The binder covered a largely helical surface of a putative beta-lactamase-inhibitor-like PepSY-like domain-containing protein from Salegentibacter, where exposed nonpolar side chains lay among polar ones. All structures and binding effects were calculated, not measured.

Target sequence: MKRLFITGLLVFFGLTFGHAQKSELPEMVSAYVSQLFPNEKIKTVKVDKGDNWETYEIKMSGGTELSFDQNNQPTEIKCKSRIPASALPLNIAGYVTKNHPNIKIVEYEMDEEGHEVELENGDELEFDPEGNFVEMD

Starting binder, a 70-residue minibinder: SEEELKKEVEELEKEFKRLEKEIIEKGSPSKTEIAREKVEIYEEIKGKMTLAERYFMLLMEIMKFKRLLQ

The predicted pose of the binder on its target:
């Protein structure tokens, strides 16, 4: 794997994860999580390299839970406060930003059948594997 | 610094668009449509994202574009 942009990331955030403490998380994943949820700290990490869909499971100090696949892509985010739309795949982020701009996202999930986004009012948005909107429940 | 992050985001935006062109040139019609749509959406929403948000989204989407070229 090329690390073309890892150095820039660490410099920007002032992060030194590799200097003082070694982690079971890839540096990209830990930086991503810290950027999305800056008011929470990583509390627990579970690694299962035999699980391609939930290779990394993270619980945050504020109750946020995340899962990442073996390619460092998020497969689940559960948050009591708010998930930034930028945490979602690009075309799903685009859809939610255009069609639901003022309502908080509280859950994101992905599996082989597609993606699901839950809004704070309980509405669920379903997307196909390519990120095309399918329906709202 | 913020200036350094801005320059890195600009470089990632150039790479994202360069990969789009490569997918259009070499890819199937369905891959071409995927790439065009994603770049269009990015341009529509990037103004609502911080530089850090753009940085991470571009990294994730660039990896996906590279897979389309495999």
């Amino acid at each position: 794997m090329k690390r073309l942009f890892i150095t820039g990331l660490l410099v920007f955030f002032g992060l030194t994860f590799g200097h003082a403490q070694k982690s079971e998380l890839p540096e990209m994943v830990s930086a991503y999580v810290s950027q999305l949820f800056p008011n929470e700290k990583i509390k627990t990490v579970k690694v299962d390299k035999g699980d391609n869909w939930e290779t990394y499971e993270i619980k945050m100090s504020g109750g946020t839970e995340l899962s990442f696949d073996q390619n460092n892509q998020p497969t689940e985010i559960k948050c009591k406060s708010r998930i930034p739309a930028s945490a979602l795949p690009l075309n799903i982020a685009g859809y939610v930003t255009k069609n639901h701009p003022n309502i908080k996202i509280v859950e994101y999930e992905m599996d082989e059948e597609g993606h699901e986004v839950e809004l704070e009012n309980g509405d669920e948005l379903e997307f196909d594997p390519e990120g095309n909107f399918v329906e709202m429940d | 610094s913020e200036e350094e992050l801005k320059k890195e985001v600009e470089e990632l935006e150039k790479e994202f668009k360069r990969l789009e062109k490569e997918i259009i040139e070499k890819g199937s019609p369905s891959k071409t449509e995927i790439a065009r749509e994603k770049v269009e959406i990015y341009e529509e929403i990037k103004g609502k994202m911080t530089l850090a948000e753009r940085y991470f989204m571009l990294l994730m989407e660039i990896m996906k574009f590279k897979r389309l070229l495999q």

Initially, binder helices 2 and 3 met around target L90, while helix 3 continued across target M28, Y32 and Q35. Helices 1 and 3 also touched the target's greasy N-terminal stretch. Each candidate was made from, and compared with, the working design, the best obtained up to then. Residues below are the binder's unless labelled as the target's.

The first candidate, L12F with I41V and E53K, was predicted to bind far worse and gave no reliable complex. L12 in helix 1 had touched target F5, and I41 in helix 2 target L90 and N91. E53 in helix 3 had hydrogen-bonded to target S86, where lysine could not act as an acceptor.

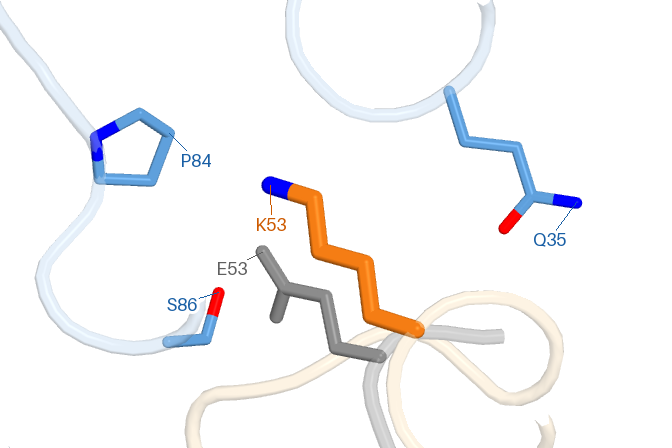
E53K near target Q35, P84 and S86, with the old side chain gray, the new orange and target residues blue. Dashes in these pictures mark polar contacts in a single prediction; the discussion ignores those that don't recur across predictions.

With L5F and M60I, predicted affinity was much lower, and the binder's placement became uncertain. L5 in helix 1 had met target F12, while M60 in helix 3 had rested against target M28 and Y32. Branched isoleucine may have fitted there less readily than flexible methionine.

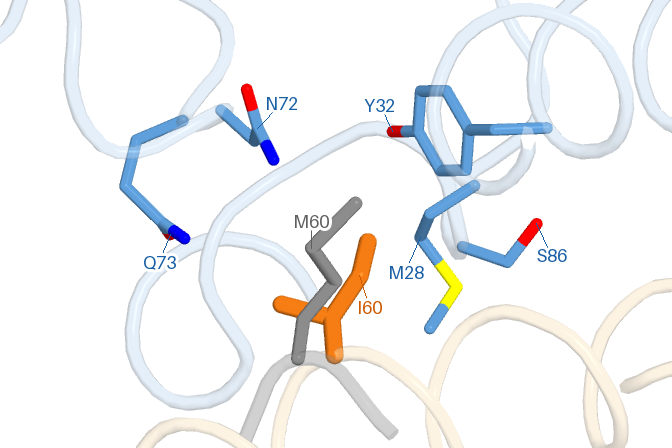
M60I near target M28, Y32 and S86.

L5Y and Y55Q came out behind in the prediction. Y5 made no lasting contact. Y55 in helix 3 had lain against target F5 and L9 and hydrogen-bonded to the former's backbone, whereas glutamine only grazed target Q35. The binder shifted: K38 gained a hydrogen bond to target N91, but F16 and I45 left target L90.

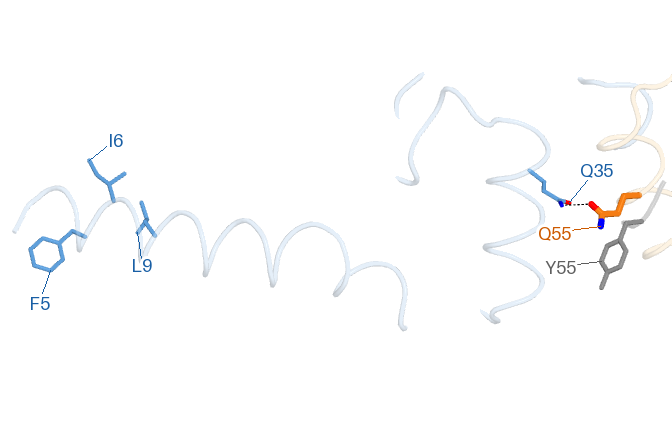
Y55Q with target F5, L9 and Q35.

Combining E44Q with F56M gave a far poorer predicted binder. Neutralizing E44 in helix 2 removed its salt bridge to target K98. F56 in helix 3 had spanned target L9, F13, A31, Y32 and Q35, of which methionine retained only Y32. M60 also lost that tyrosine, and K48 lost target T97.

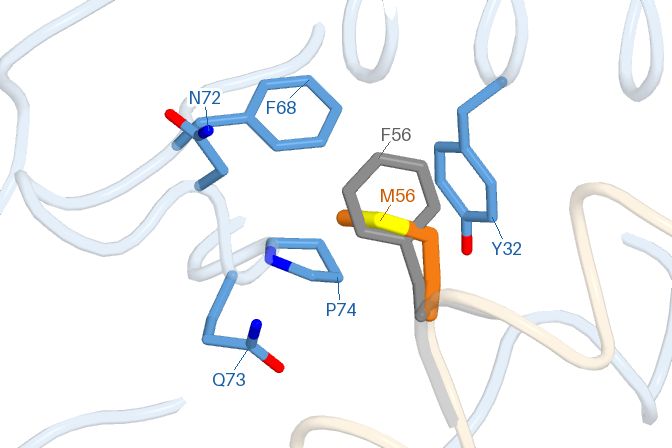
F56M near target Y32 and Q73, with the old binder superposed on the new pose.

The candidate carrying E8K and E61L was greatly inferior by the score, with no dependable pose. E8 in helix 1 had touched target G8. E61 in helix 3 had both leaned on target L90 and hydrogen-bonded to its backbone, a bond that leucine's side chain could not make.

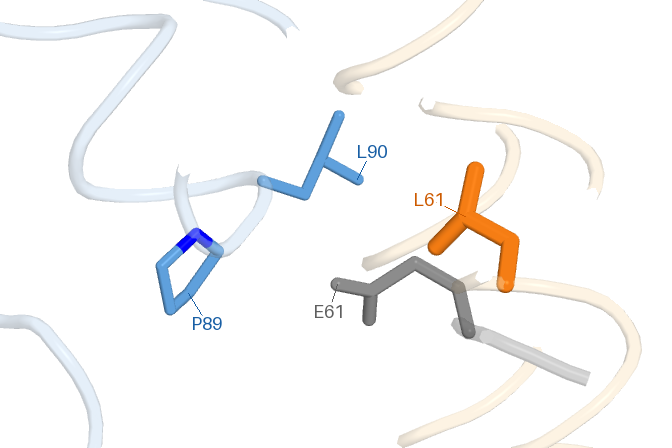
E61L beside target P89 and L90.

L12S plus M57E came out far behind in the prediction, without a convincing complex. Serine offered little nonpolar surface to replace L12 against target F5. M57 in helix 3 had covered target S86 and L90, so glutamate there would probably have paid a cost for burying its charge.

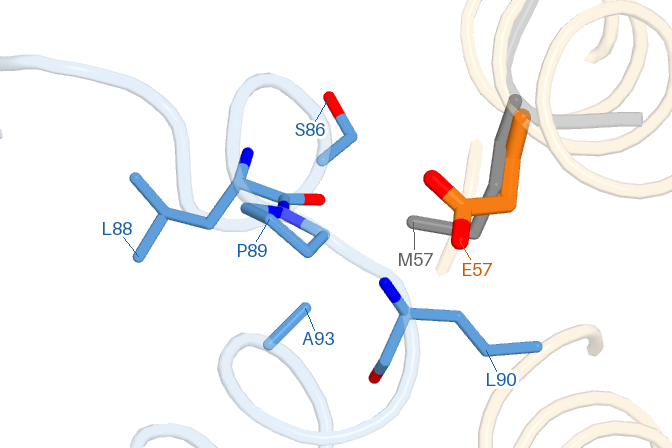
M57E near target S86, L90 and A93, superposed on the earlier design's pose.

For Y42H, I45L and E53I together, predicted affinity was far lower and the pose unresolved. In helix 2, Y42 had flanked target L90, and I45 had fitted against target L90, A93, G94 and T97. Both edits reshaped this packing, while I53 could not hydrogen-bond to target S86. Any of them could have been responsible.

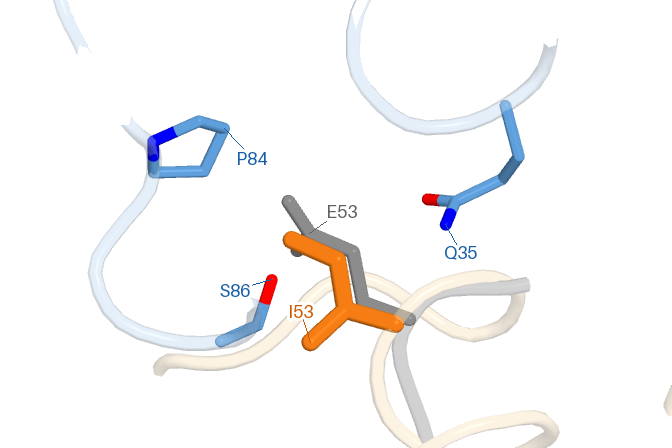
E53I near target Q35, P84 and S86, superposed on the earlier design's pose.

I41V with R67Q was predicted to bind better and became the working design. The shorter valine kept target L90 but released target N91, and A52 moved from target Q35 to target F12. Position 67 in helix 3 made no stable contact before or after, so the contacts did not readily explain the gain. Valine's acceptability here suggested that the first candidate had suffered from L12F or E53K.

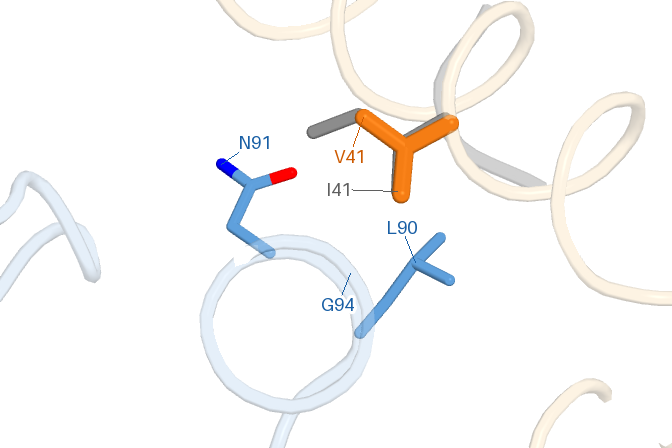
I41V beside target L90, N91 and G94.

A52G, F56V and M63N, all in helix 3, came out ahead in the prediction and were carried forward. G52 gave up target F12, V56 kept only target Y32 and Q35, and N63, like the methionine, merely brushed target N71 and Q73. Y55 lost its hydrogen bond to target F5 and L59 its packing there, while E53 gained target L36. Smaller side chains may have let the helix settle on the target's folded surface, although no edit could be credited alone.

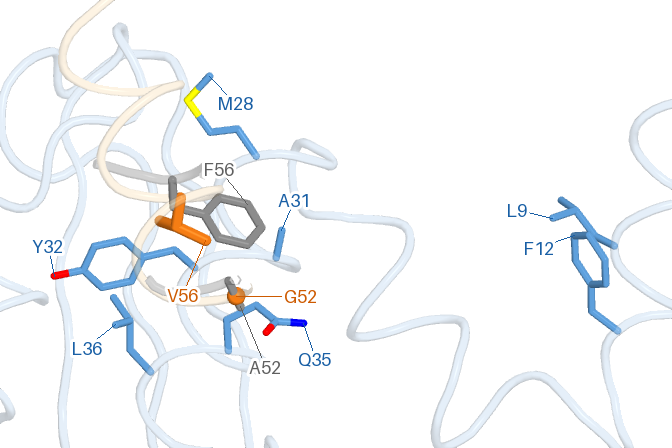
F56V and A52G near target F12, Y32, Q35 and L36.

The pair K38R and K64H yielded a poorer predicted binder. In helix 2, R38 reached target N91 as well as L90, while H64 in helix 3 lost the lysine's faint contact with target Q73 and P89. F16 left target L90 and E61 lost its backbone hydrogen bond, perhaps because the bulkier arginine disturbed that cluster.

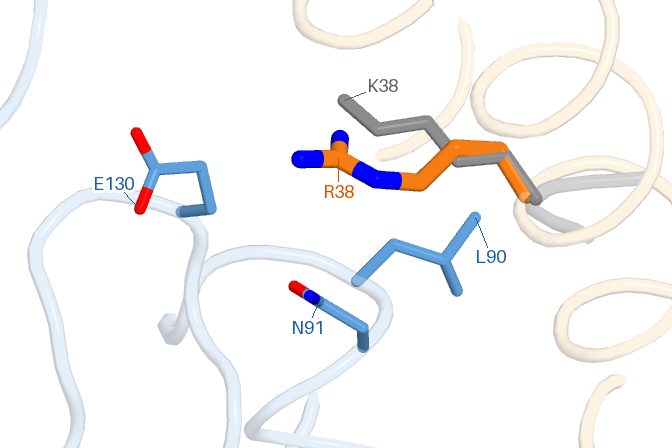
K38R near target L90, N91 and E130, with the old binder superposed on the new pose.

V56F, M57A and E61M were together predicted to bind much worse, and no trustworthy pose emerged. Phenylalanine restored bulk beside target Y32 and Q35. Alanine was probably too short to cover target S86 and L90, and M61 could not replace glutamate's hydrogen bond.

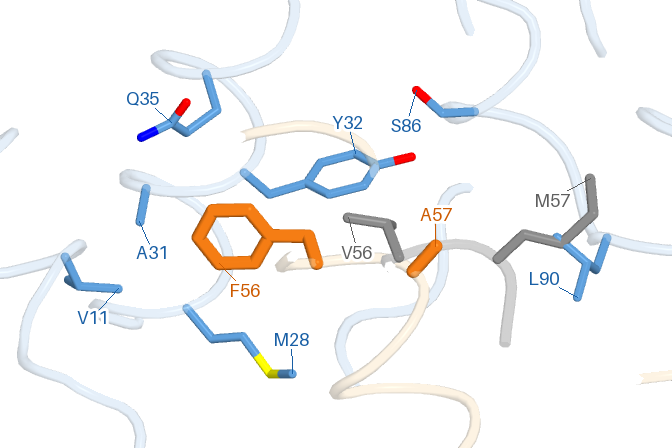
V56F and M57A near target Y32, Q35, S86 and L90.

L59M with Q67R left predicted affinity about the same, and neither edit was kept. In helix 3, methionine packed against target M28, which leucine had only skimmed, while position 67 remained marginal to target N71. The harmless return of arginine hinted that I41V had supplied the earlier gain.

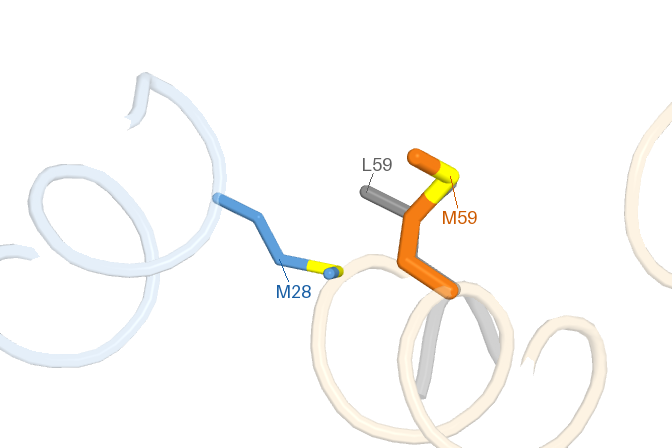
L59M beside target M28.

The candidate with N63S and K64A was inferior by the score. S63 retained only a light touch on target Q73, losing target N71, and A64 no longer reached target Q73 or P89. Such weak contacts offered little explanation for the decline.

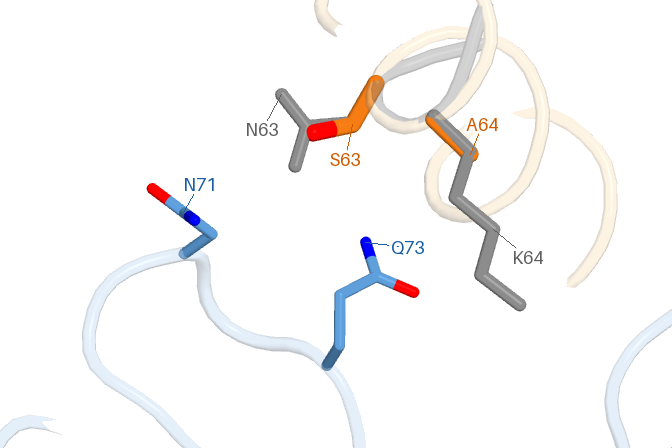
K64A and N63S near target N71 and Q73, with the old binder superposed on the new pose.

Y42F, E61D and K64D lowered predicted affinity sharply. F42 and D61 both stayed on target L90, and D61 even kept the backbone hydrogen bond. However, D64 made no contact, I45 lost target A93, and K48 lost target T97. Aspartate's shorter reach or poor helix propensity may have strained the fit.

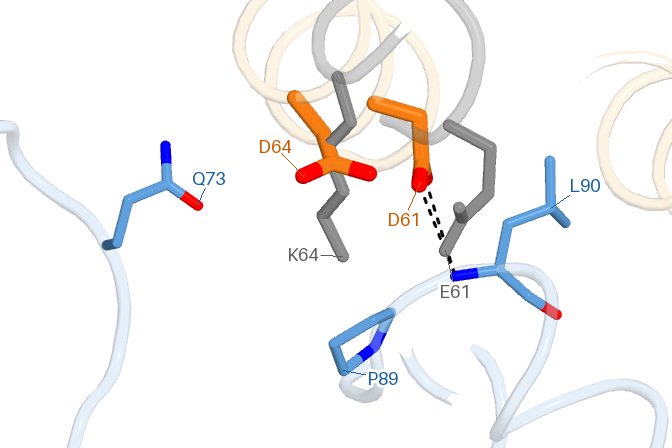
E61D and K64D near target Q73, P89 and L90.

M57E, E61L and K64L produced a much poorer predicted binder with no credible placement. The edits put a charge at the nonpolar contact with target L90, removed the hydrogen bond to its backbone and made the rim nonpolar. M57E and E61L had each already appeared in a candidate without a reliable pose.

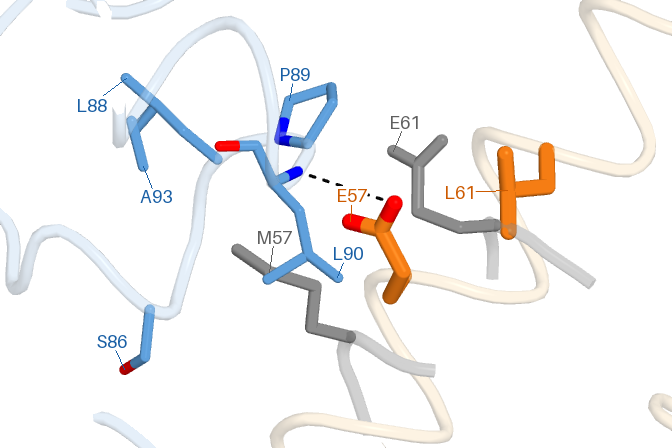
M57E and E61L near target S86, P89 and L90.

S30E and L59M came out roughly level in the prediction and were not adopted. Position 30 in helix 2 stayed clear of the target. M59 and V56 gained target M28 as M60 lost it, apparently an even exchange.

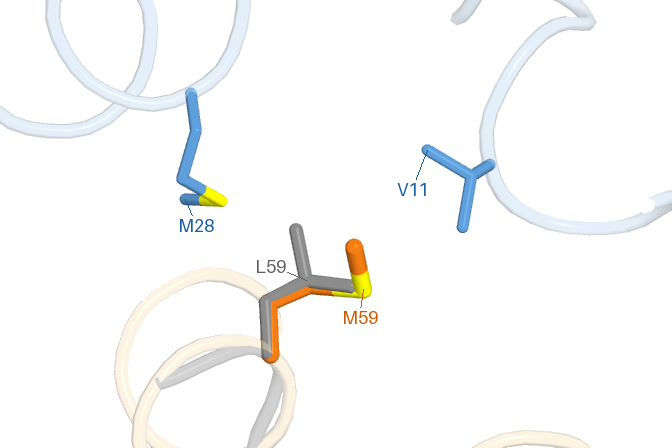
L59M near target V11 and M28, with the old binder superposed on the new pose.

With K38R, K48N and G52A, the binder was predicted to bind far worse. R38 stayed on target L90 and A52 gained target Q35, but the shorter N48 in helix 2 scarcely reached target T97. As in the earlier K38R candidate, F16 lost target L90 and E61 its hydrogen bond, strengthening the suspicion against arginine.

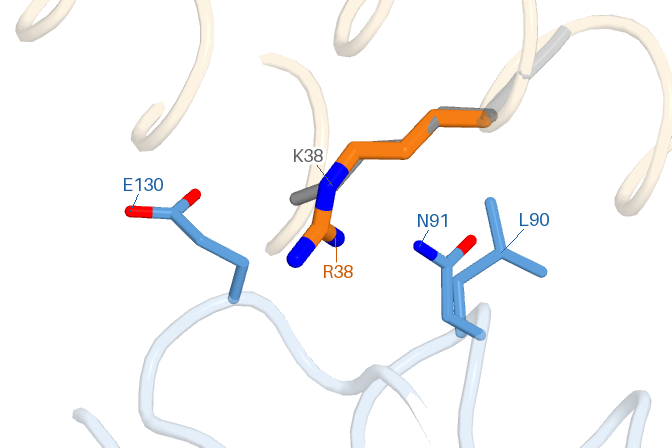
K38R near target L90, N91 and E130, with the old binder superposed on the new pose.

E37Q, E53Q and M60Q came out behind in the prediction. Q37 in helix 2 remained peripheral, and Q53 kept its packing but lost the hydrogen bond to target S86. Q60 traded target M28 and Y32 for hydrogen bonds to target Q73 and the backbone of target N72. These apparently did not repay the losses.

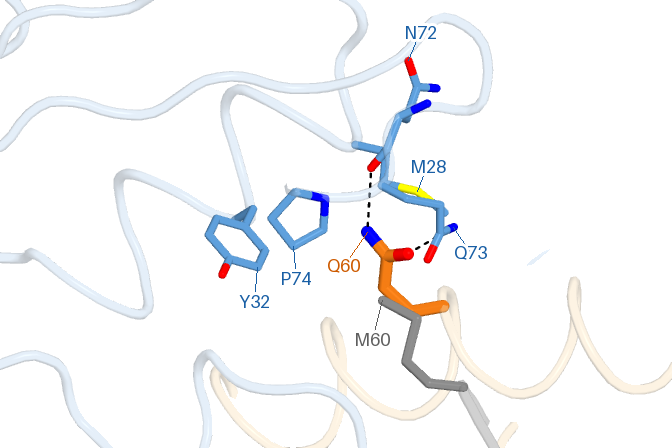
M60Q among target M28, Y32, N72 and Q73.

K48L with L59M made no appreciable difference to predicted affinity, so the working design stood. L48 only grazed target T97, while M59 and V56 gained target M28. The changes may have cancelled, or both may have mattered little.

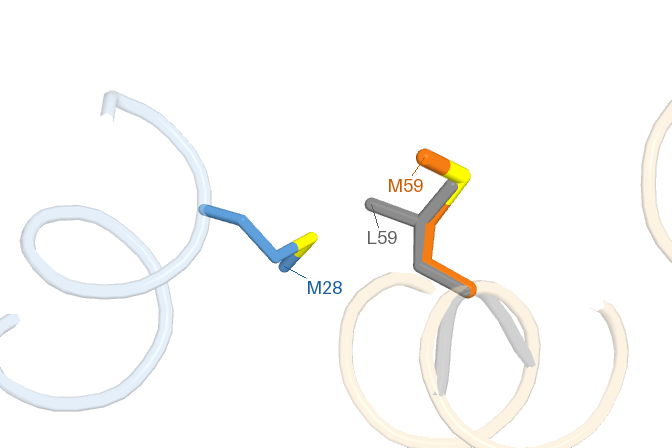
L59M beside target M28, with the old binder superposed on the new pose.

The best design overall carried I41V, A52G, F56V, M63N and R67Q. It was a far better predicted binder than the start, with a confidently modelled interface.

Final binder: SEEELKKEVEELEKEFKRLEKEIIEKGSPSKTEIAREKVEVYEEIKGKMTLGERYVMLLMEINKFKQLLQ

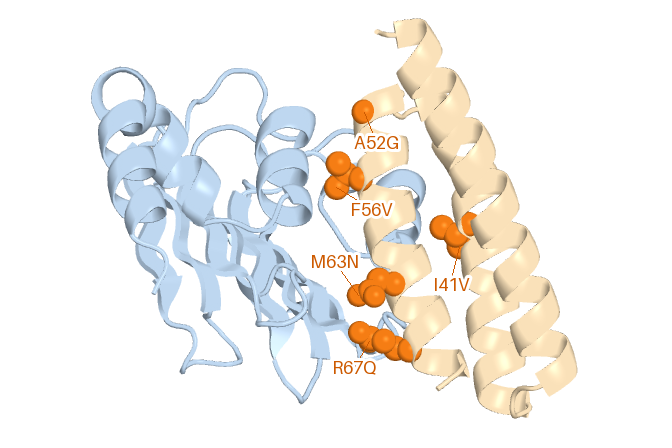
The final complex, with the target pale blue, the binder pale orange and side chains differing from the start as orange spheres.

The predictions favored a binder that enclosed target L90 with nonpolar surface from F16, V41, Y42, I45, M57 and the aliphatic stem of K38, with I45 extending over target A93, G94 and T97. Glutamates at 53 and 61 suited hydrogen bonding to target S86 and the backbone of target L90. Methionine at 60 suited target M28 and Y32, and compact residues at 52 and 56, introduced together with N63, suited the neighboring helical face. Extra packing from position 59 brought no evident benefit, and the best design did without firm contact with the target's N-terminal stretch. Although edits were always tested in combination, the predictions argued against charge or truncation at 57, replacing either glutamate or M60, arginine at 38, and giving up the lightly engaged lysine at 64.